Interviewer: The target is a phenylacetic acid degradation-like protein from Gammaproteobacteria, and the binder is a nanobody. Residues are numbered sequentially along each chain.

Target: MTLFHHSNHLYTVHAIAMCNMAELAGGMMADVSIPVNSHWIPVGMTVEYLKKAKIDLTARAQGENIDWNTEGDKLLPVEVKDTEGNVVFKAEITMNVRIT
Starting nanobody: QVQLVESGGRLVQTGGSLRLSCAASGDLSSYRFVGWFRQAPGKEREFVAAIDNRYDPLYYADSVAGRFTISRDNAKNTVALQMNSLKPEDTAIYYCAAFPPGWFSRGNFYWGQGTQVTVSS

The two are predicted to dock like this:
Amino acid sequence: MTLFHHSNHLYTVHAIAMCNMAELAGGMMADVSIPVNSHWIPVGMTVEYLKKAKIDLTARAQGENIDWNTEGDKLLPVEVKDTEGNVVFKAEITMNVRIT
Amino acid sequence: QVQLVESGGRLVQTGGSLRLSCAASGDLSSYRFVGWFRQAPGKEREFVAAIDNRYDPLYYADSVAGRFTISRDNAKNTVALQMNSLKPEDTAIYYCAAFPPGWFSRGNFYWGQGTQVTVSS
């Protein structure tokens, strides 16, 4: 399956794929960062589409400034870059952390 | 409970190749993402590679891109990681992982027990 869908809404297919990448990158960061006996739930995401995206994109969640050891909402930035290093998409995911 | 079992980890020389496999008790194609993470001694677990089951794109950590290849065998219900041009920095326990479907589902991943990969100088 390709990342590009031939439809009247080609940009929509790109947008969905980049949102999926951001969810994966953000979910992975949260899951490996939170304390034992805790969990995370994504509660929202804001996005910016900066450039037309090509195939071969890389997503990176930027969790360096997040305190994962406390309960509450965390604002997790994610960037998607192309192979030339251009940022084509940004997201900010709100991750809610609960300690059980 | 879904069980994930990794295999194939062993000692290899720098520059060598190794293939890891992950077998699952449940249908891997029903999960949103399936993939591999690793944890080196004294470090946090980090992403290695994943398959997005909705559109079949492949994702790689920058440190392994071009060297590692993830693939899925639906008939065998397995996911594999082909690791080429191995470096000592790739030494870690490698974990298979599966992420449940849906944006509003509970977010926690399902994890295997891990397989040790050691790359000697």

Every structure and binding outcome we discuss comes from a prediction model, not from a laboratory measurement. Trial 1 is Y59I, in CDR2. What does the tyrosine do before the edit?

Designer: Tyr59 of the binder packs against Met21 and Leu24 of the target. With isoleucine there, the design is predicted to bind about equally well, so the starting design stays the incumbent. Ile59 only grazes Leu3 and Met21, but the whole pose shifts and the backbone of binder Gly107 gains a hydrogen bond to Trp40. That gain may offset the smaller side chain's weaker packing.

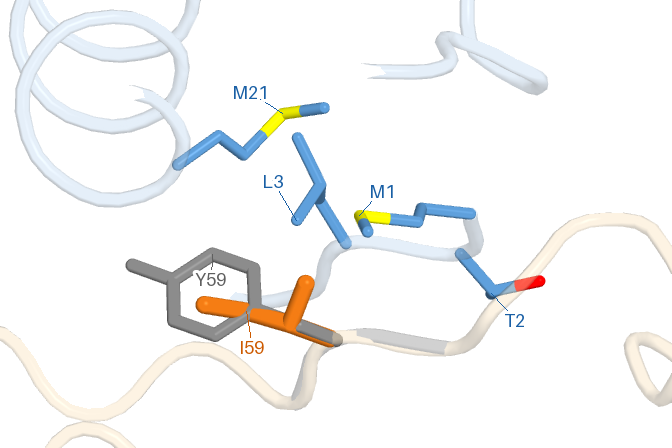
Y59I in close-up, with the old side chain in gray, the new one in orange and target residues Met1, Thr2, Leu3 and Met21 in blue. Only one of the repeated predictions is pictured each time, with dashes for its possible hydrogen bonds; the text goes by what most predictions agree on, which may be fewer bonds.

Interviewer: Trial 2 stays in CDR2 with Y55L, made on the same starting design. What is at stake there?

Designer: Tyr55 packs on Ile16 of the target. The edit is expected neither to help nor to hurt, and it is not kept. Leu55 still packs on Ile16, again in a shifted pose with the Gly107 backbone bonded to Trp40. A likely reason is that this contact is mostly hydrophobic, which leucine can supply without an aromatic ring.

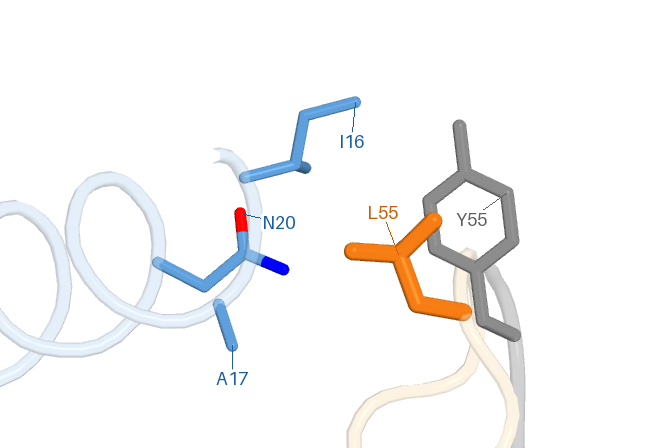
Y55L in close-up, with target residues Ile16, Ala17 and Asn20.

Interviewer: Trial 3 combines three edits, R32G/A50G/G107L. Where do they sit?

Designer: They fall in CDR1, CDR2 and CDR3 in turn. Arg32 has the most to lose: it hydrogen-bonds to and packs on the target's Asn20, and forms a salt bridge with Glu23. Ala50 just reaches Leu24, and Gly107 just reaches Trp40. The triple edit ranks lower than the incumbent and is dropped. The model no longer places the binder with confidence, so there are no new contacts to read. Losing arginine's positive charge opposite Glu23 is a plausible contributor, but the three edits can't be separated.

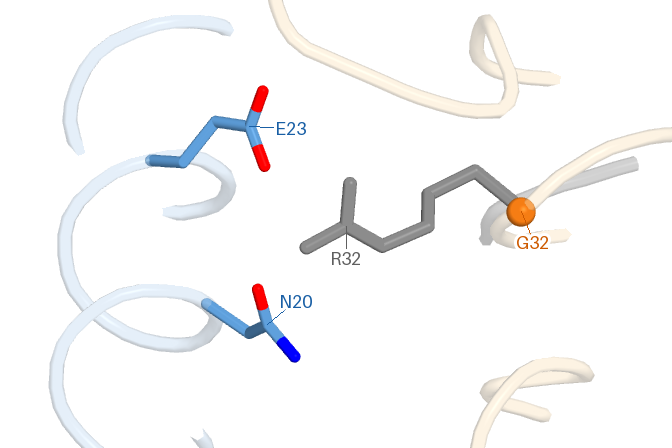
R32G in close-up, with target residues Asn20 and Glu23.

Interviewer: Trial 4 is N108R, in CDR3. What does the asparagine touch?

Designer: Very little: Asn108 makes slight contact with the target's Asp31 and Trp40. With arginine, the design is predicted to bind better, and it becomes the new incumbent. The Arg108 side chain forms a salt bridge with Asp31, hydrogen-bonds to the backbone of Asp31, Pro35 and Ser38, and packs on Ile34 and His39. Nearby, binder Trp103 gains a hydrogen bond to Glu23, and the Gly107 backbone gains one to Trp40. The likely reason is charge and reach: a long, positive side chain meets an acidic residue and exposed backbone.

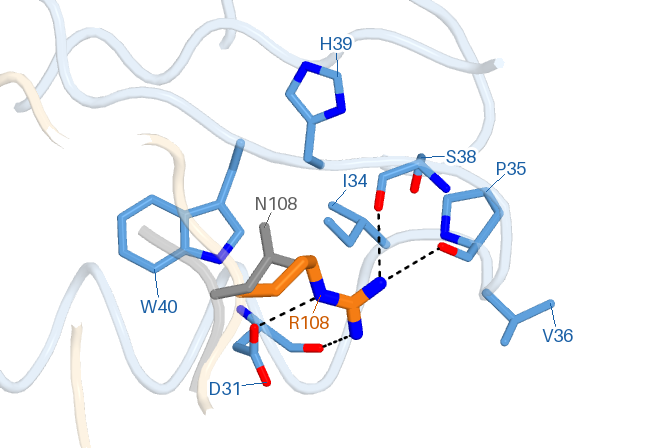
N108R in close-up, with target residues Asp31, Ile34, Pro35, Val36, Ser38, His39 and Trp40.

Interviewer: So Arg108 is carried forward. Trial 5 adds F99L, also in CDR3. What is Phe99's role?

Designer: It packs on the target's Trp40. Swapping it for leucine leaves predicted binding essentially level, and the incumbent stands. Leu99 still packs on Trp40, although Trp103 loses its hydrogen bond to Glu23 and Phe109 no longer packs on Gly27. It seems a greasy side chain is enough here, aromatic or not.

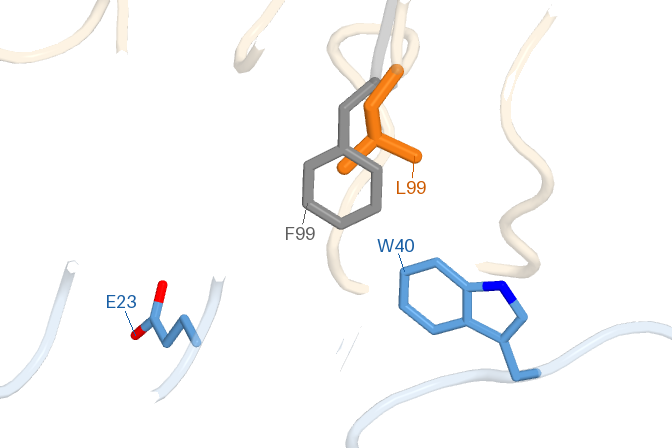
F99L in close-up, with target residues Glu23 and Trp40.

Interviewer: Trial 6 returns to position 108 with R108F. What would the phenylalanine have to replace?

Designer: It would have to replace the salt bridge with Asp31, the hydrogen bonds to the backbone of Asp31, Pro35 and Ser38, and the packing on Ile34 and His39. By the model, the edited design is less likely to bind, so Arg108 remains. Phe108 only skims Asp31 and Trp40. Trp103 picks up packing on Val43 but loses its bond to Glu23, while Phe109 loses a backbone hydrogen bond to Asp31 and its packing on Trp40. Phenylalanine has neither the charge nor the polar groups to answer this patch.

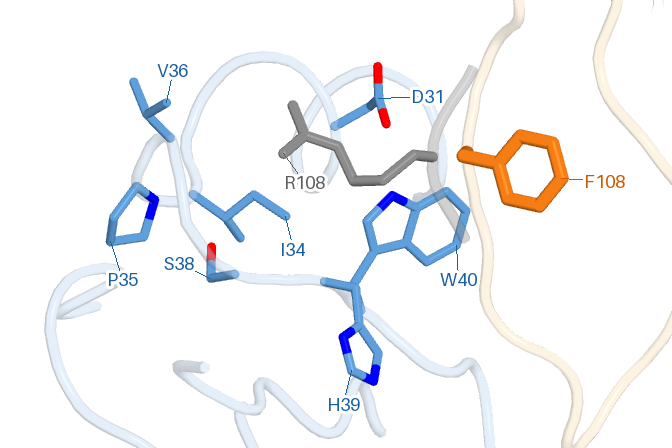
R108F in close-up, with target residues Asp31, Ile34, Pro35, Val36, Ser38, His39 and Trp40.

Interviewer: Trial 7 tries R108Y at the same spot. Tyrosine has a hydroxyl, so can it stand in for arginine?

Designer: The same set of arginine contacts is at risk, and this edit too is expected to hurt, so it goes no further. Tyr108 makes only light contact with Asp31 and Trp40. Phe33 gains packing on Asn20, while Phe109 loses Trp40. One hydroxyl probably can't make up for a lost positive charge beside Asp31.

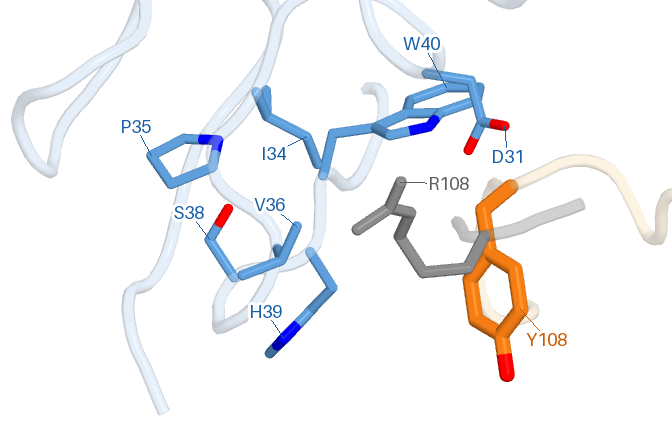
R108Y in close-up, with target residues Asp31, Ile34, Pro35, Val36, Ser38, His39 and Trp40.

Interviewer: Trial 8 is A50K, in CDR2. What surrounds that alanine?

Designer: Ala50 lightly touches the target's Leu24. The lysine is expected to reduce affinity, and the incumbent is unchanged. The binder's placement becomes uncertain, so no new contacts can be trusted. A long, charged side chain is probably a poor fit beside a hydrophobic leucine.

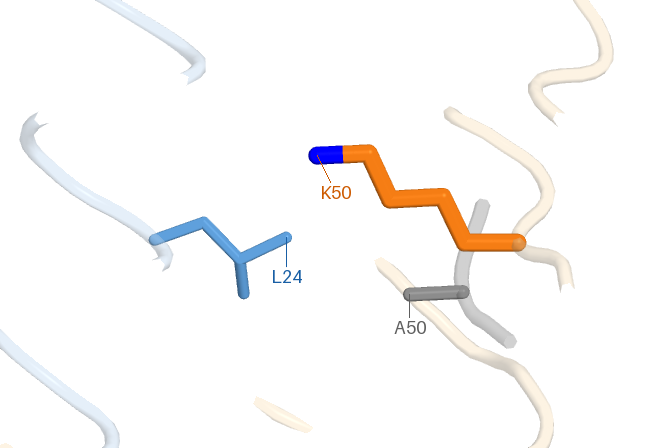
A50K in close-up, with target residue Leu24.

Interviewer: Trial 9 is L58T, elsewhere in CDR2. Does Leu58 do much?

Designer: It has just a slight contact with the target's Phe4. Predicted binding holds steady with threonine, and the edit is not adopted. Thr58 lightly touches Phe4, His5 and His6. The position looks peripheral, which would explain why a smaller, more polar residue changes so little.

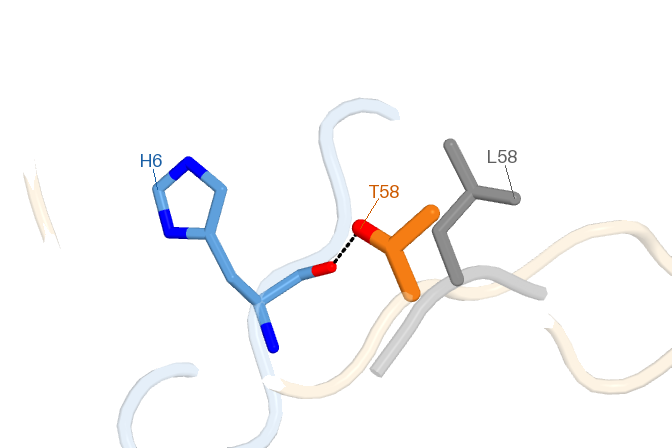
L58T in close-up, with target residue His6.

Interviewer: Trial 10 is G107Q, in CDR3. What does a glycine contribute?

Designer: Its backbone does the work, with hydrogen bonds to Trp40, including one to that residue's backbone. Glutamine neither raises nor lowers the ranking appreciably, so Gly107 stays. The backbone bonds persist and the new side chain packs on Trp40 and Pro42, but Trp103 loses its bond to Glu23. The gain and the loss may roughly cancel.

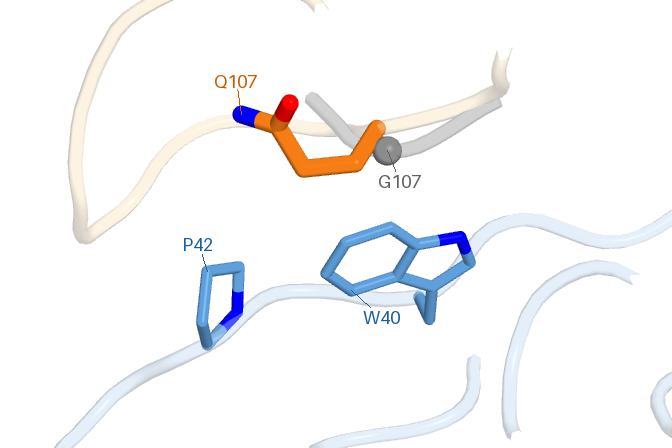
G107Q in close-up, with target residues Trp40 and Pro42.

Interviewer: Trial 11 is R106G, next door. What does that arginine reach?

Designer: Arg106 has only slight contact with the target's Trp40 and Ile41. Its replacement by glycine ranks higher, and the edit joins the incumbent. The contacts hardly account for this: Gly106 lightly touches Trp40, Ile41 and Pro42, and the Trp103 bond to Glu23 is lost. Perhaps a bulky, charged side chain was simply of little use beside these mostly hydrophobic residues.

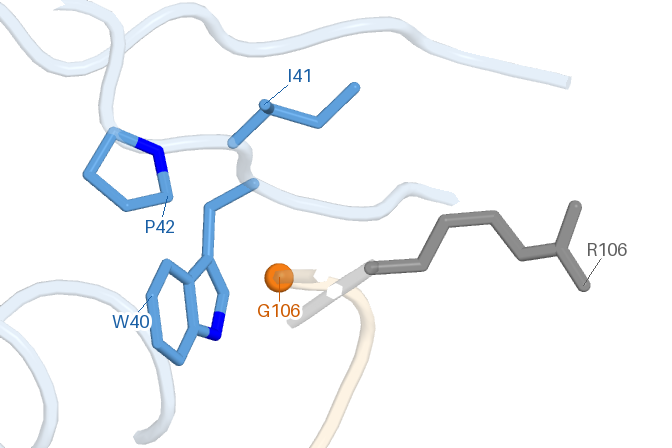
R106G in close-up, with target residues Trp40, Ile41 and Pro42.

Interviewer: Trial 12 is F109K, still in CDR3. What does Phe109 hold?

Designer: It packs on the target's Gly27, Met28, Asp31 and Trp40, and its backbone hydrogen-bonds to Asp31. With lysine, the design is predicted to bind far worse, and Phe109 is retained. The model can't settle on a reliable placement. Lysine could in principle attract Asp31, but it is likely a poor substitute for an aromatic ring against Met28 and Trp40.

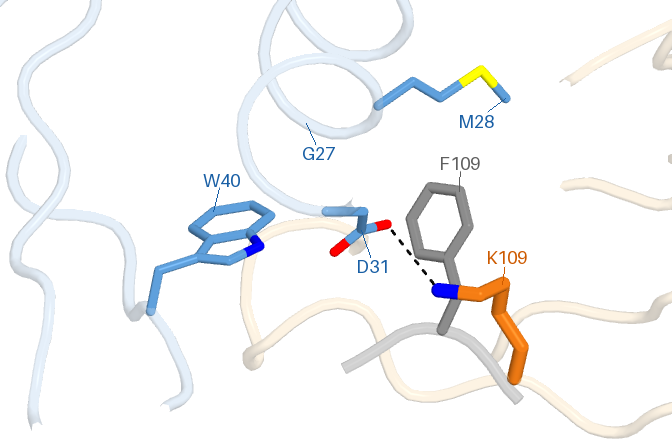
F109K in close-up, with target residues Gly27, Met28, Asp31 and Trp40.

Interviewer: Trial 13 makes three edits together, F33G/P57R/F104S. What do the old residues touch?

Designer: Phe33, in CDR1, packs on the target's Leu24. Pro57, in CDR2, packs on His5, and Phe104, in CDR3, lightly touches Ile41 and Pro42. The combination is more likely to bind, by the model, and all three edits carry forward. Arg57 hydrogen-bonds to and packs on His6, while Gly33 and Ser104 have no steady contact. Elsewhere, Arg32 bonds to the backbone of Asn20, Arg45 packs on Val32 and Asp52 packs on Leu24; Phe47, Tyr59 and Tyr60 each lose a contact near the target's start. Arg57's new contacts may help, but no single edit can be credited.

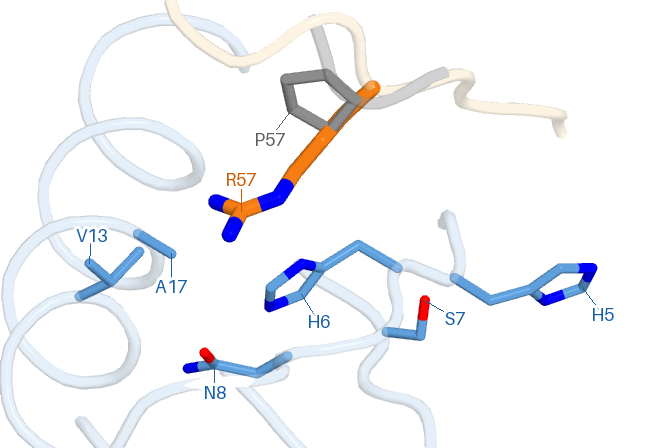
P57R in close-up, with target residues His5, His6, Ser7, Asn8, Val13 and Ala17.

Interviewer: Trial 14 is D52G, in CDR2. What is Asp52 doing in this new incumbent?

Designer: It packs on the target's Leu24. Taking it away is expected to reduce affinity sharply, so Asp52 stays. Gly52 has no steady contact, Arg32 loses its bond to the Asn20 backbone and Arg45 its packing on Val32, though Arg57 gains packing on Ala17. Glycine removes both the side chain and its charge, but these modest losses don't fully explain so large a drop.

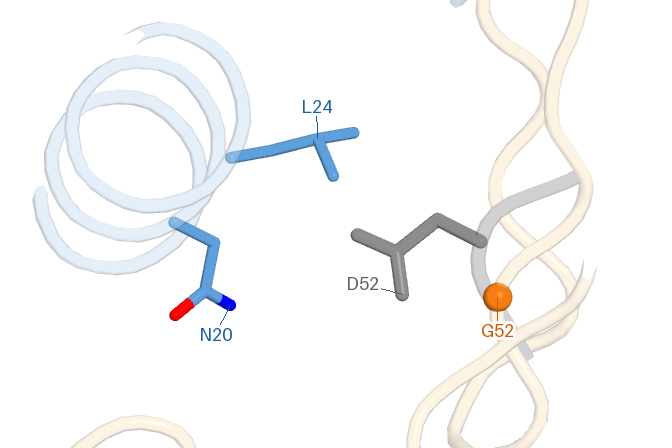
D52G in close-up, with target residues Asn20 and Leu24.

Interviewer: Trial 15 is G107E. What could glutamate change there?

Designer: Gly107 still holds Trp40 through backbone hydrogen bonds. The glutamate version is predicted to bind better and becomes the incumbent. Oddly, Glu107 has no steady contact of its own. The Gly106 backbone gains a hydrogen bond to His39, while Arg108 loses packing on His39 and Phe109 on Gly27. The contacts don't explain the improvement.

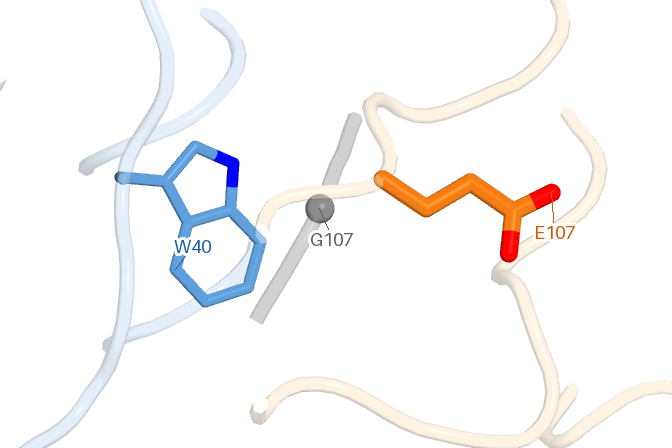
G107E in close-up, with target residue Trp40.

Interviewer: Trial 16 is R108Y again, now on this changed background. What does Arg108 hold here?

Designer: It keeps its salt bridge with Asp31, its hydrogen bonds to the backbone of Asp31, Pro35 and Ser38, and its packing on Asp31 and Ile34. Tyrosine ranks much lower, so the incumbent survives. No dependable placement emerges. As before, the missing positive charge is the likeliest reason.

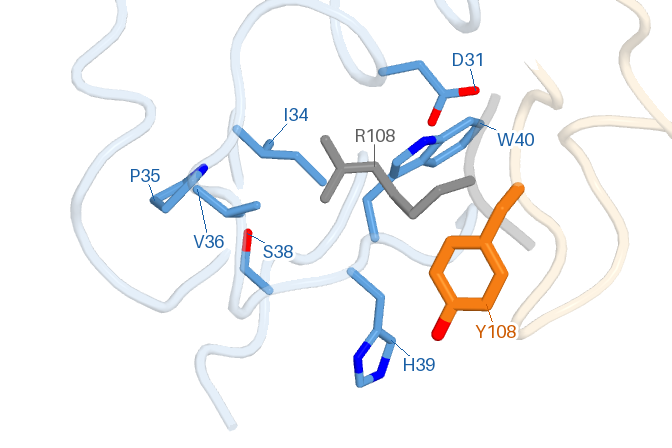
R108Y in close-up on the later background, with target residues Asp31, Ile34, Pro35, Val36, Ser38, His39 and Trp40.

Interviewer: Which design stands as the overall best?

Designer: The one from trial 15, carrying F33G/P57R/F104S/R106G/G107E/N108R. It is predicted to bind far better than the starting design.

Final nanobody: QVQLVESGGRLVQTGGSLRLSCAASGDLSSYRGVGWFRQAPGKEREFVAAIDNRYDRLYYADSVAGRFTISRDNAKNTVALQMNSLKPEDTAIYYCAAFPPGWSSGERFYWGQGTQVTVSS

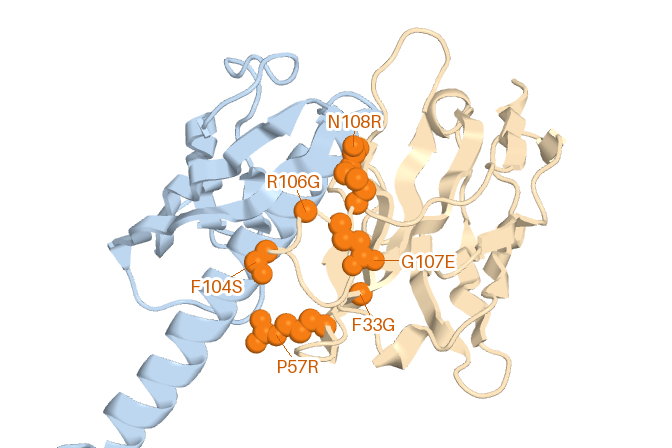
The whole final complex, with the target in pale blue, the binder in pale orange and the side chains that differ from the start as orange spheres.

Interviewer: What, then, does this target want from a binder?

Designer: The predictions favor a positive, hydrogen-bonding side chain at 108, facing Asp31 and the nearby backbone. Arginine outranks asparagine, phenylalanine and tyrosine there. They also favor an aromatic at 109 against Met28 and Trp40, and advise against lysine. Asp52 is worth keeping: in the final model it hydrogen-bonds to Asn20 and packs on Leu24.

Around this core, Trp103 spans Glu23 to Pro42, and Arg32 and Arg54 pair with Glu23. Those roles are read from the model; Trp103 and Arg54 are never edited, and Arg32 only within a group.

Positions 55, 59 and 99 need hydrophobic contact but seem to accept an aliphatic residue in place of the aromatic. Position 50 is best kept small and uncharged. Glycine is favored over arginine at 106, and glutamate over glycine at 107, though neither preference is well explained by contacts. The benefit of changing 33, 57 and 104 belongs to the set, not to any one of them.